# Substitutions in a minibinder against a TonB C-terminal domain

The surface covered by the binder combines a loop, a short piece of strand and helical segments of a TonB C-terminal domain-containing protein from Pseudomonadota. It offers aliphatic side chains, basic residues and exposed backbone. All structures and binding effects described here are computed, and none has been measured.

Target sequence: MSLLVGLPAIGLALLASGGADAFGGIEPWRTLPQTLRGTQHVPLRAGETGQAPADTLKALYPALAACWRVPEGLSRFERAEITARLSLRRDGSVIGTPQVTFAKTPGDAKTRDILIRATLDAIARCTPVRLTPGLGGAIAGRPLALRFIYDGPRGQGI

Starting binder, 65 residues: QPEIRIESLAVFKIWIEAMEGERPVLREYLRSGRLRLSERARREMSPEDLAKYNSLAAAIIAEPQ

Folding the sequences together gives this model.
Amino acid sequence: MSLLVGLPAIGLALLASGGADAFGGIEPWRTLPQTLRGTQHVPLRAGETGQAPADTLKALYPALAACWRVPEGLSRFERAEITARLSLRRDGSVIGTPQVTFAKTPGDAKTRDILIRATLDAIARCTPVRLTPGLGGAIAGRPLALRFIYDGPRGQGI
Amino acid sequence: QPEIRIESLAVFKIWIEAMEGERPVLREYLRSGRLRLSERARREMSPEDLAKYNSLAAAIIAEPQ
Repeated sequence: MSLLVGLPAIGLALLASGGADAFGGIEPWRTLPQTLRGTQHVPLRAGETGQAPADTLKALYPALAACWRVPEGLSRFERAEITARLSLRRDGSVIGTPQVTFAKTPGDAKTRDILIRATLDAIARCTPVRLTPGLGGAIAGRPLALRFIYDGPRGQGI
Repeated sequence: QPEIRIESLAVFKIWIEAMEGERPVLREYLRSGRLRLSERARREMSPEDLAKYNSLAAAIIAEPQ
């Protein structure tokens, strides 16, 4: 006579909360990138930007960097990289204040500060950028990370 | 919140451009349904645009790794 135990069927049914965690988390794709990233060599060469409103990201990045000019007072050096983070309104104006989030510059701290200021000033001079309605609607409020690359005198045709 | 809803074909094309260097991530979001048309966009999109969206999404999903 085997059997039987009066066991409350309690323990069971429960955990209706079986989430994705039940399998030990295999989510290599947790989110799409929230930040749109671009790279632009500066100063722009002739023909790198047009007068038409930007309709693609590839057209946007040169338009944002078009006002970058070689600062006065720099020593000769080979390369600098400055990354600025900003967001745009649908009309191409800047939301808040652009921030430099990375800087790799040769020379001393004074040279770095000059290049950072030149980069932030360039963004201020070139915004609002002209955007098509489609591009403006797609990127409004989205963080942009734009990497400015100055190649120094070598990049200018040496 | 991990879901992204696309409001138009134009927005989808911008996402494709933005993720050119991260195509496997975009493909997996499309495969899993985490990135998809919003319900409103699906109802209001022209048949032509909907066909273009579906064609672009299917092509990305089918890409070899």

Each candidate is built on the reference, meaning the best design so far, and compared with it. The first reference is the starting binder, for which the model finds no reliable placement on the target.

## I14A

The I14A candidate underperforms the reference in predicted binding. The substitution trims a hydrophobic side chain in the binder's first helix to a methyl group. Neither version docks convincingly, so the loss cannot be traced to a contact. I14 stays.

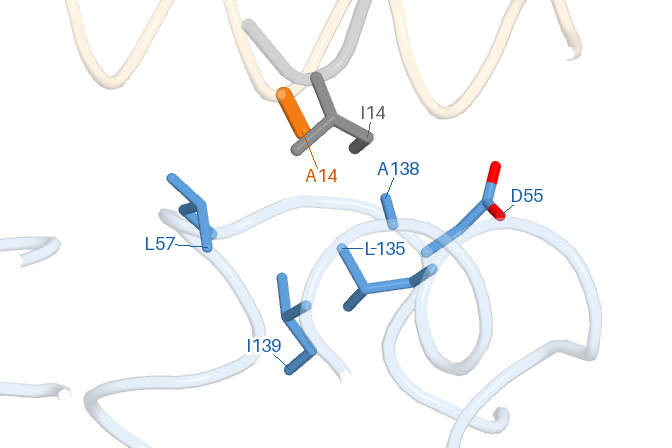
I14A near target L57, L135, A138 and I139, with the old side chain in gray, the new one in orange and target residues in blue. Throughout, dashed lines are the polar contacts of just the one model drawn; the text counts only contacts that most of the models share.

## E28R

The verdict on E28R is essentially unchanged predicted binding. The charge reverses at this position in the second helix, but the arginine finds no lasting partner on the target. The starting binder remains the reference.

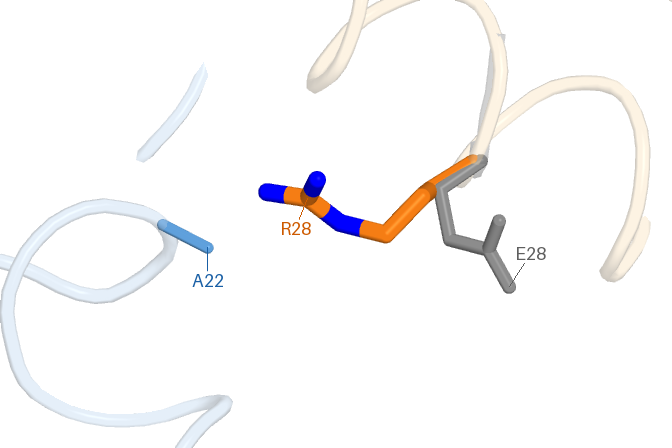
E28R near target A22, with the old binder superimposed on the new pose.

## V11E

Taken on its own, V11E appears to favor binding strongly in the model. With valine at this first-helix position, the binder has no dependable pose. The glutamate rests against target A138 and forms a salt bridge with target R142, a charge pair that plausibly fixes the helix in place. This candidate becomes the reference.

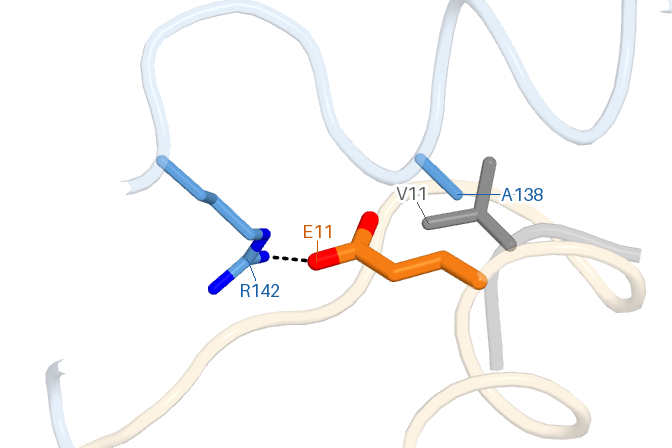
V11E with target A138 and R142.

## P24G

Benchmarked against the reference, P24G ranks higher for predicted binding. The proline, in the second helix, has no persistent target contact. The glycine only grazes target R30, and binder L35 eases away from target L32. These contacts hardly explain the gain, though a freer backbone may let the helix settle better. G24 is carried forward.

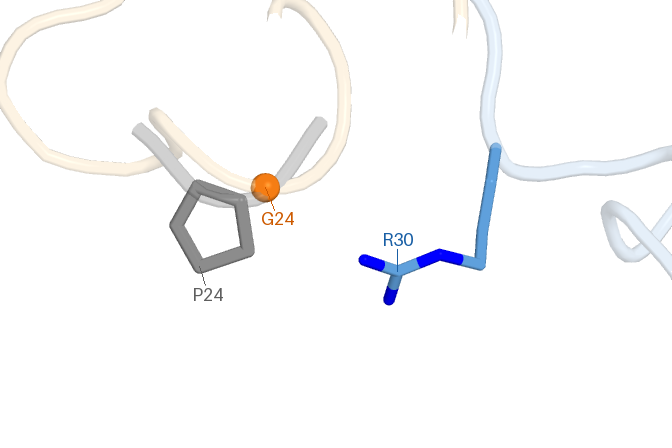
P24G with target R30.

## I4W

With I4W in place, the binder is predicted to bind less well. Both side chains lie against target L32 from the binder's first strand, but with tryptophan, binder V25 and Y29 lose their packing on target T31. The indole may be bulky enough to push the second helix off the target loop. I4 is retained.

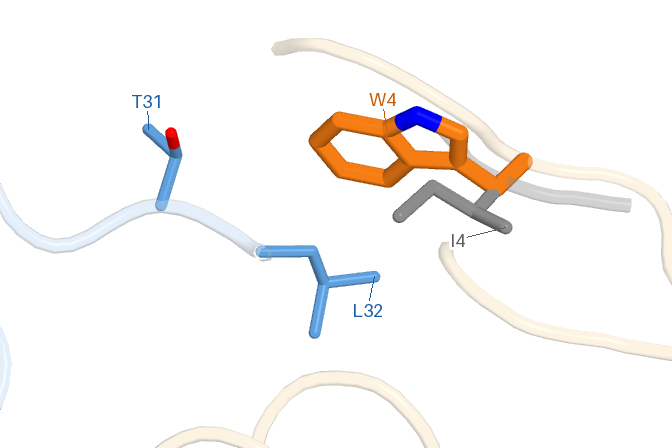
I4W with target T31 and L32.

## I14V

I14V roughly matches the reference in predicted binding. Binder I14 now sits in a hydrophobic patch formed by target L36, L57, L135 and I139. Valine no longer reaches L135 but holds the rest, while binder W15 gains contact with target R142. The patch seems to tolerate a modest trim, but the reference is unchanged.

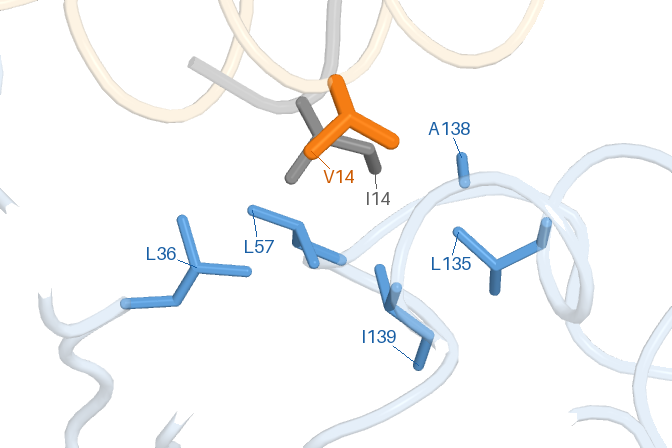
I14V among target L36, L57, L135 and I139.

## Y29F

For Y29F, the computed verdict is greatly reduced binding. Tyrosine in the second helix lies on target T31 and L32 and hydrogen-bonds to the L32 backbone. Phenylalanine keeps the ring contacts but lacks the hydroxyl for that bond. Binder V25 also leaves T31, and a new salt bridge from binder E28 to target R30 does not compensate. The hydroxyl probably helps position the helix, and Y29 stays.

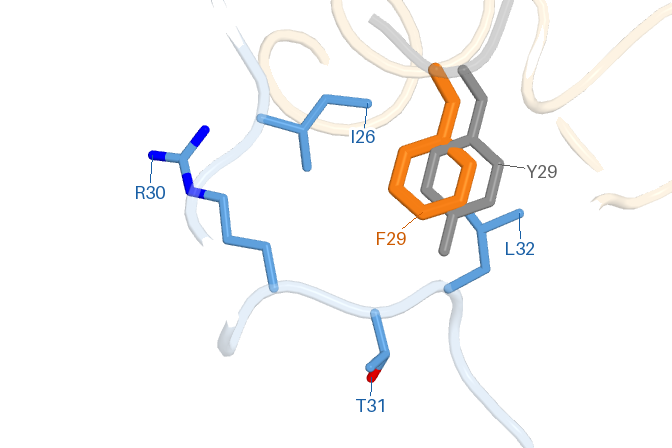
Y29F with target R30, T31 and L32.

## A10L

By itself, A10L appears to strongly disfavor binding in the prediction. Alanine in the first helix fits against target G134, whereas the leucine variant has no trustworthy pose. Glycine lets a neighboring helix come very close, which likely leaves too little room for leucine. The substitution is dropped.

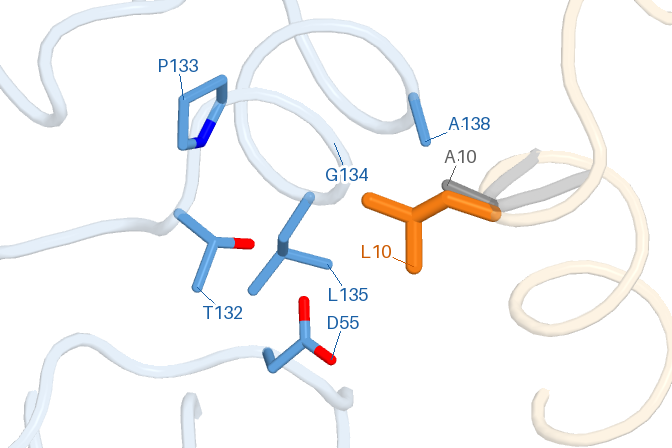
A10L near target G134, L135 and A138, with the variant superimposed on the earlier design's pose.

## E11M

Set against the reference, E11M ranks far lower for predicted binding. Methionine touches target A138 but cannot form the salt bridge with R142. Binder I14 also loses target I139, and binder E28 loses target I26. Since methionine is similar in length to glutamate, the charge seems to be what matters. E11 is kept.

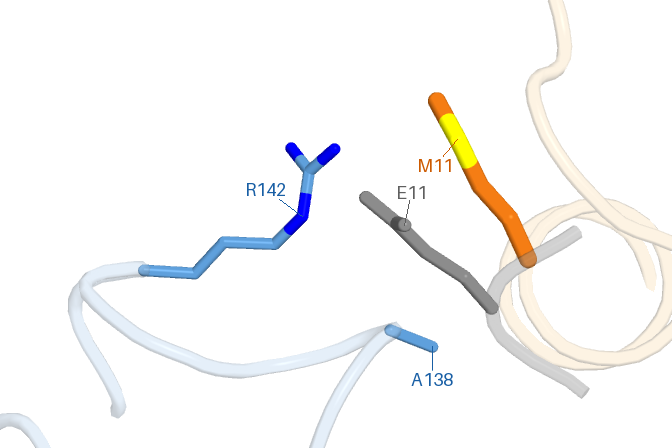
E11M with target A138 and R142.

## A10S+A18W

With A10S+A18W in place, the binder is expected to bind much more weakly. In the reference's first helix, A10 meets target G134 and A18 just brushes target L36 and L57. The double variant has no reliable pose. A hydroxyl in a tight spot or an oversized indole could be responsible, and their effects cannot be separated. Both alanines stay.

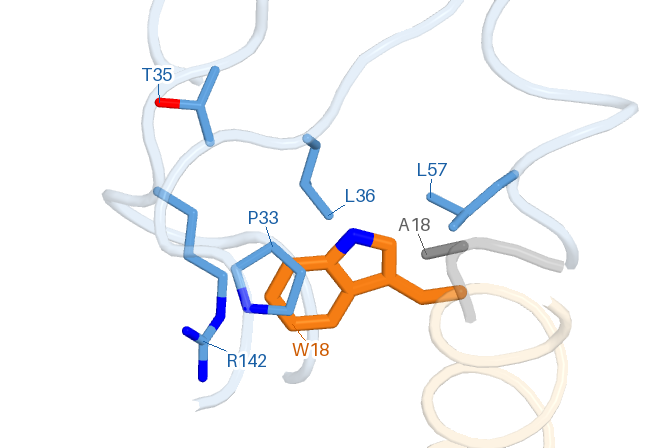
A18W near target P33, L36, L57 and R142.

## E11V+M19K

E11V+M19K underperforms the reference by a wide margin in predicted binding. Valine touches target A138 but forfeits the R142 salt bridge. At the far end of the first helix, M19 covers target L32 and P33; lysine instead lies on W29 and hydrogen-bonds to the backbone of P28 and T31.

The binder shifts, with I4 and W15 trading target L32 and P33, respectively, for R30, and I14 trading I139 for L32. Losing the glutamate is costly in E11M as well, so the lysine's own effect is unknown. Neither substitution is kept.

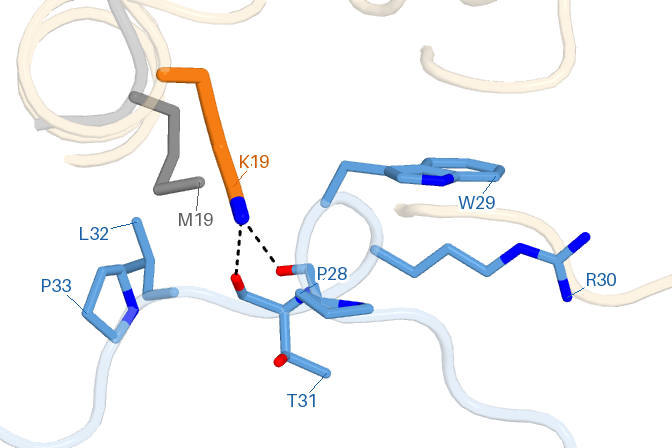
M19K with target P28, W29, T31, L32 and P33.

## I14L+Q65K

The verdict on I14L+Q65K is improved predicted binding. Leucine retains target L36, L57 and I139, gives up L135, and reaches A138 and R142. Branching farther from the backbone may suit this patch better. Neither glutamine nor lysine at the binder's C-terminus holds a target contact. Leucine is thus the likelier contributor, although no candidate isolates it. Both substitutions enter the reference.

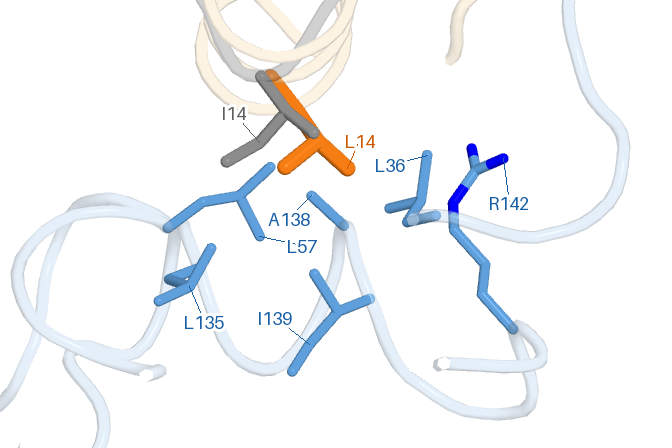
I14L with target L36, L57, L135, A138, I139 and R142.

## Y29F in the I14L+Q65K background

As a single change to the new reference, Y29F appears to disfavor binding in the model. The hydrogen bond to the target L32 backbone again disappears. The ring adds contact with target R30 and binder L35 settles on L32, but binder V25 loses T31 and L32, and binder L26 loses L32. The hydroxyl therefore seems to steady the second helix in both backgrounds. Y29 is retained.

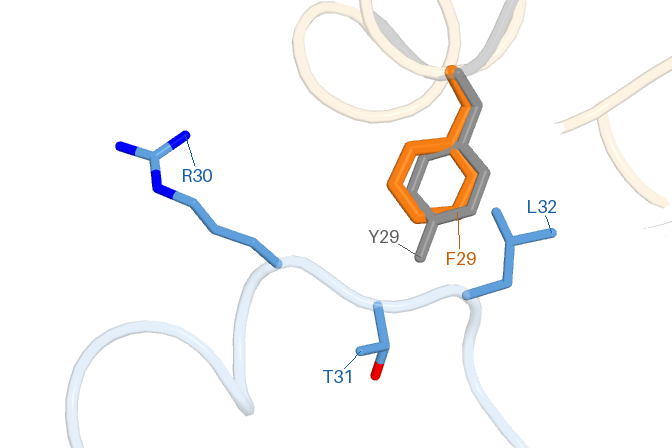
Y29F with target R30, T31 and L32, with the old binder superimposed on the new pose.

## E20Y

Compared with the reference, E20Y ranks lower for predicted binding. The position lies in the loop after the first helix, and neither side chain stays in touch with the target. The contacts leave the decline unexplained, and E20 is kept.

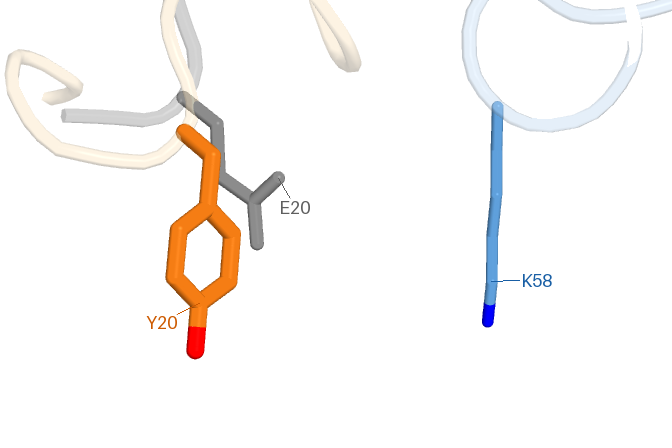
E20Y near target K58.

## A10G

With A10G in place, the binder is predicted to bind far less well. Without the methyl group, the residue only skims target G134 and A138. The pose moves, taking binder W15 off target P33 and binder V25 off T31 and L32. Together with A10L, this suggests a space that alanine fills, leucine overfills and glycine leaves too empty, although glycine may also weaken the helix. A10 stays.

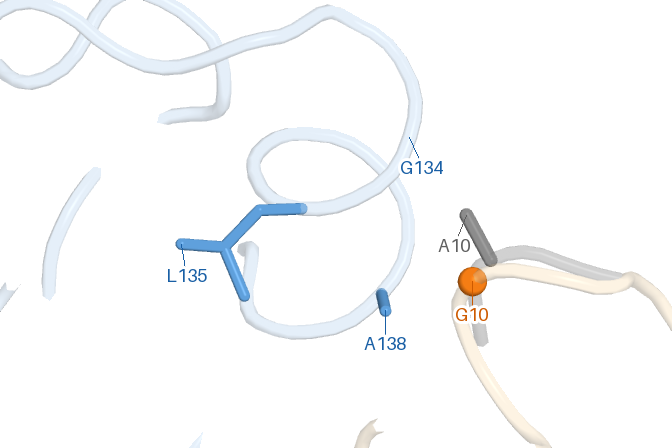
A10G with target G134, L135 and A138.

## L35W

L35W falls far short of the reference in predicted binding. Leucine in the second strand makes only glancing contact with target L32, while tryptophan presses against it. The binder moves: V25 and L26 lose L32, and W15 takes over from L14 on target R142. The larger ring apparently gains its contact at its neighbors' expense, and it is not adopted.

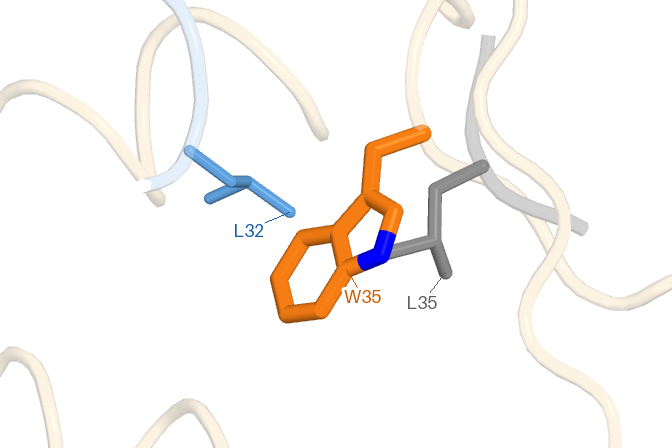
L35W with target L32.

## E20K

The computed verdict on E20K is sharply reduced binding. Although the glutamate has no regular target partner, the lysine variant cannot be placed with confidence. Target K58 is nearby, so a longer-range charge effect could explain why a neutral residue hurts and a positive one hurts more, but no contact confirms this. The reference stands.

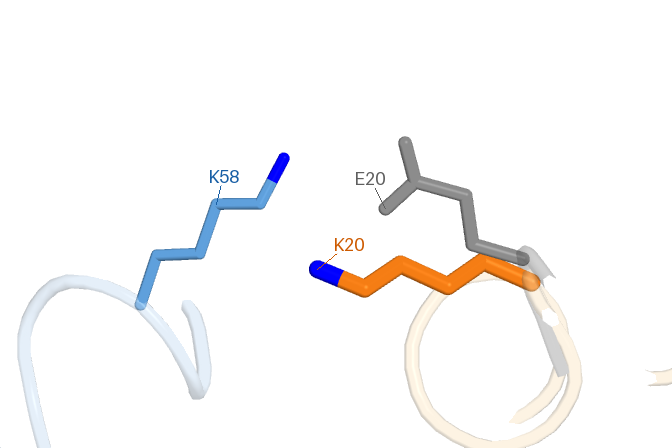
E20K near target K58, with the variant superimposed on the earlier design's pose.

## E20D+L35Y

Taken as a pair, E20D+L35Y appears to strongly disfavor binding in the prediction. Aspartate keeps the charge and, like glutamate, stays clear of the target. Tyrosine lightly touches target T31 as well as L32. The pose shifts, with binder L14 losing target R142 and binder M19 and V25 losing L32. The resemblance to L35W points toward aromatic bulk, but the aspartate may contribute. Both are discarded.

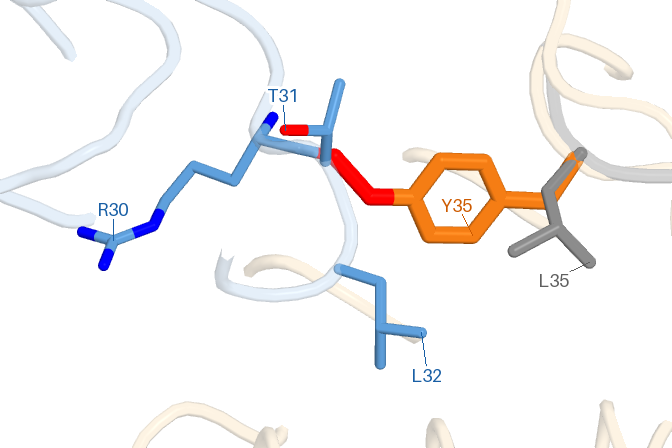
L35Y with target R30, T31 and L32, with the old binder superimposed on the new pose.

## E17L

Benchmarked against the reference, E17L ranks much lower for predicted binding. This first-helix glutamate lies along target T56 and L57 and hydrogen-bonds to the backbone of L57 and K58. A leucine side chain cannot make such bonds, and the variant has no dependable pose. The exposed backbone likely needs a polar partner, and E17 stays.

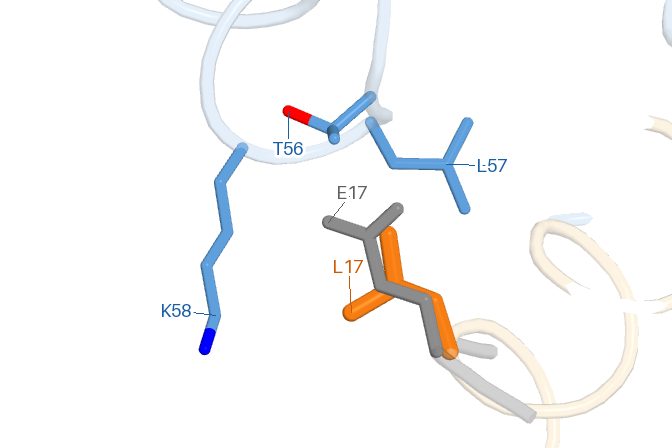
E17L near target T56, L57 and K58, with the variant superimposed on the earlier design's pose.

## The resulting design

The best design carries V11E+I14L+P24G+Q65K. Its predicted binding is far better than that of the starting binder, and its interface is modelled with confidence.

Final sequence: QPEIRIESLAEFKLWIEAMEGERGVLREYLRSGRLRLSERARREMSPEDLAKYNSLAAAIIAEPK

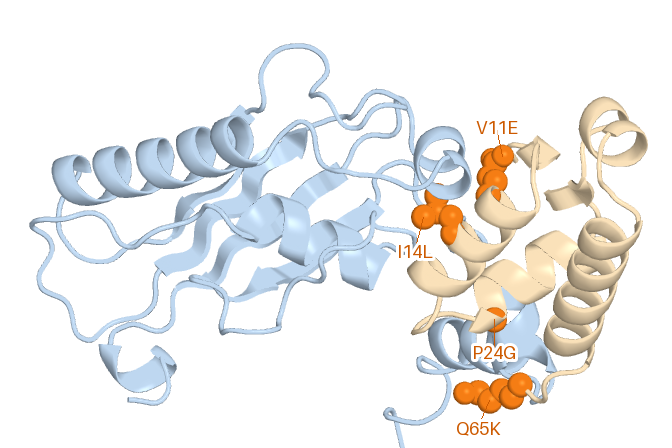
The final complex, with the target in pale blue, the binder in pale orange and the side chains that differ from the start as orange spheres.

## What this target wants from a binder

Along the binder's first helix, the predictions favor alanine at position 10 against target G134, glutamate at 11 to pair with target R142, and glutamate at 17 to bond with the backbone of target L57 and K58. Position 14 suits a medium-sized aliphatic side chain for the patch around target L36, L57 and I139. Valine and isoleucine perform alike there, and leucine, tested only with Q65K, is in the best design.

The other main contact area is the target loop from R30 to P33. Binder I4, W15, M19, V25, L26 and Y29 gather around target L32, and the predictions favor tyrosine at 29 for its hydrogen bond to the backbone. They also prefer glycine to proline at 24 and glutamate to tyrosine or lysine at 20, for reasons the contacts do not settle.

The models argue against large aromatics at binder positions 4 and 35, against enlarging or removing the methyl at 10, and against swapping the polar groups at 11, 17 and 29 for purely hydrophobic ones. A substitution that adds a local contact can still lower predicted binding when it pulls neighboring residues off the target.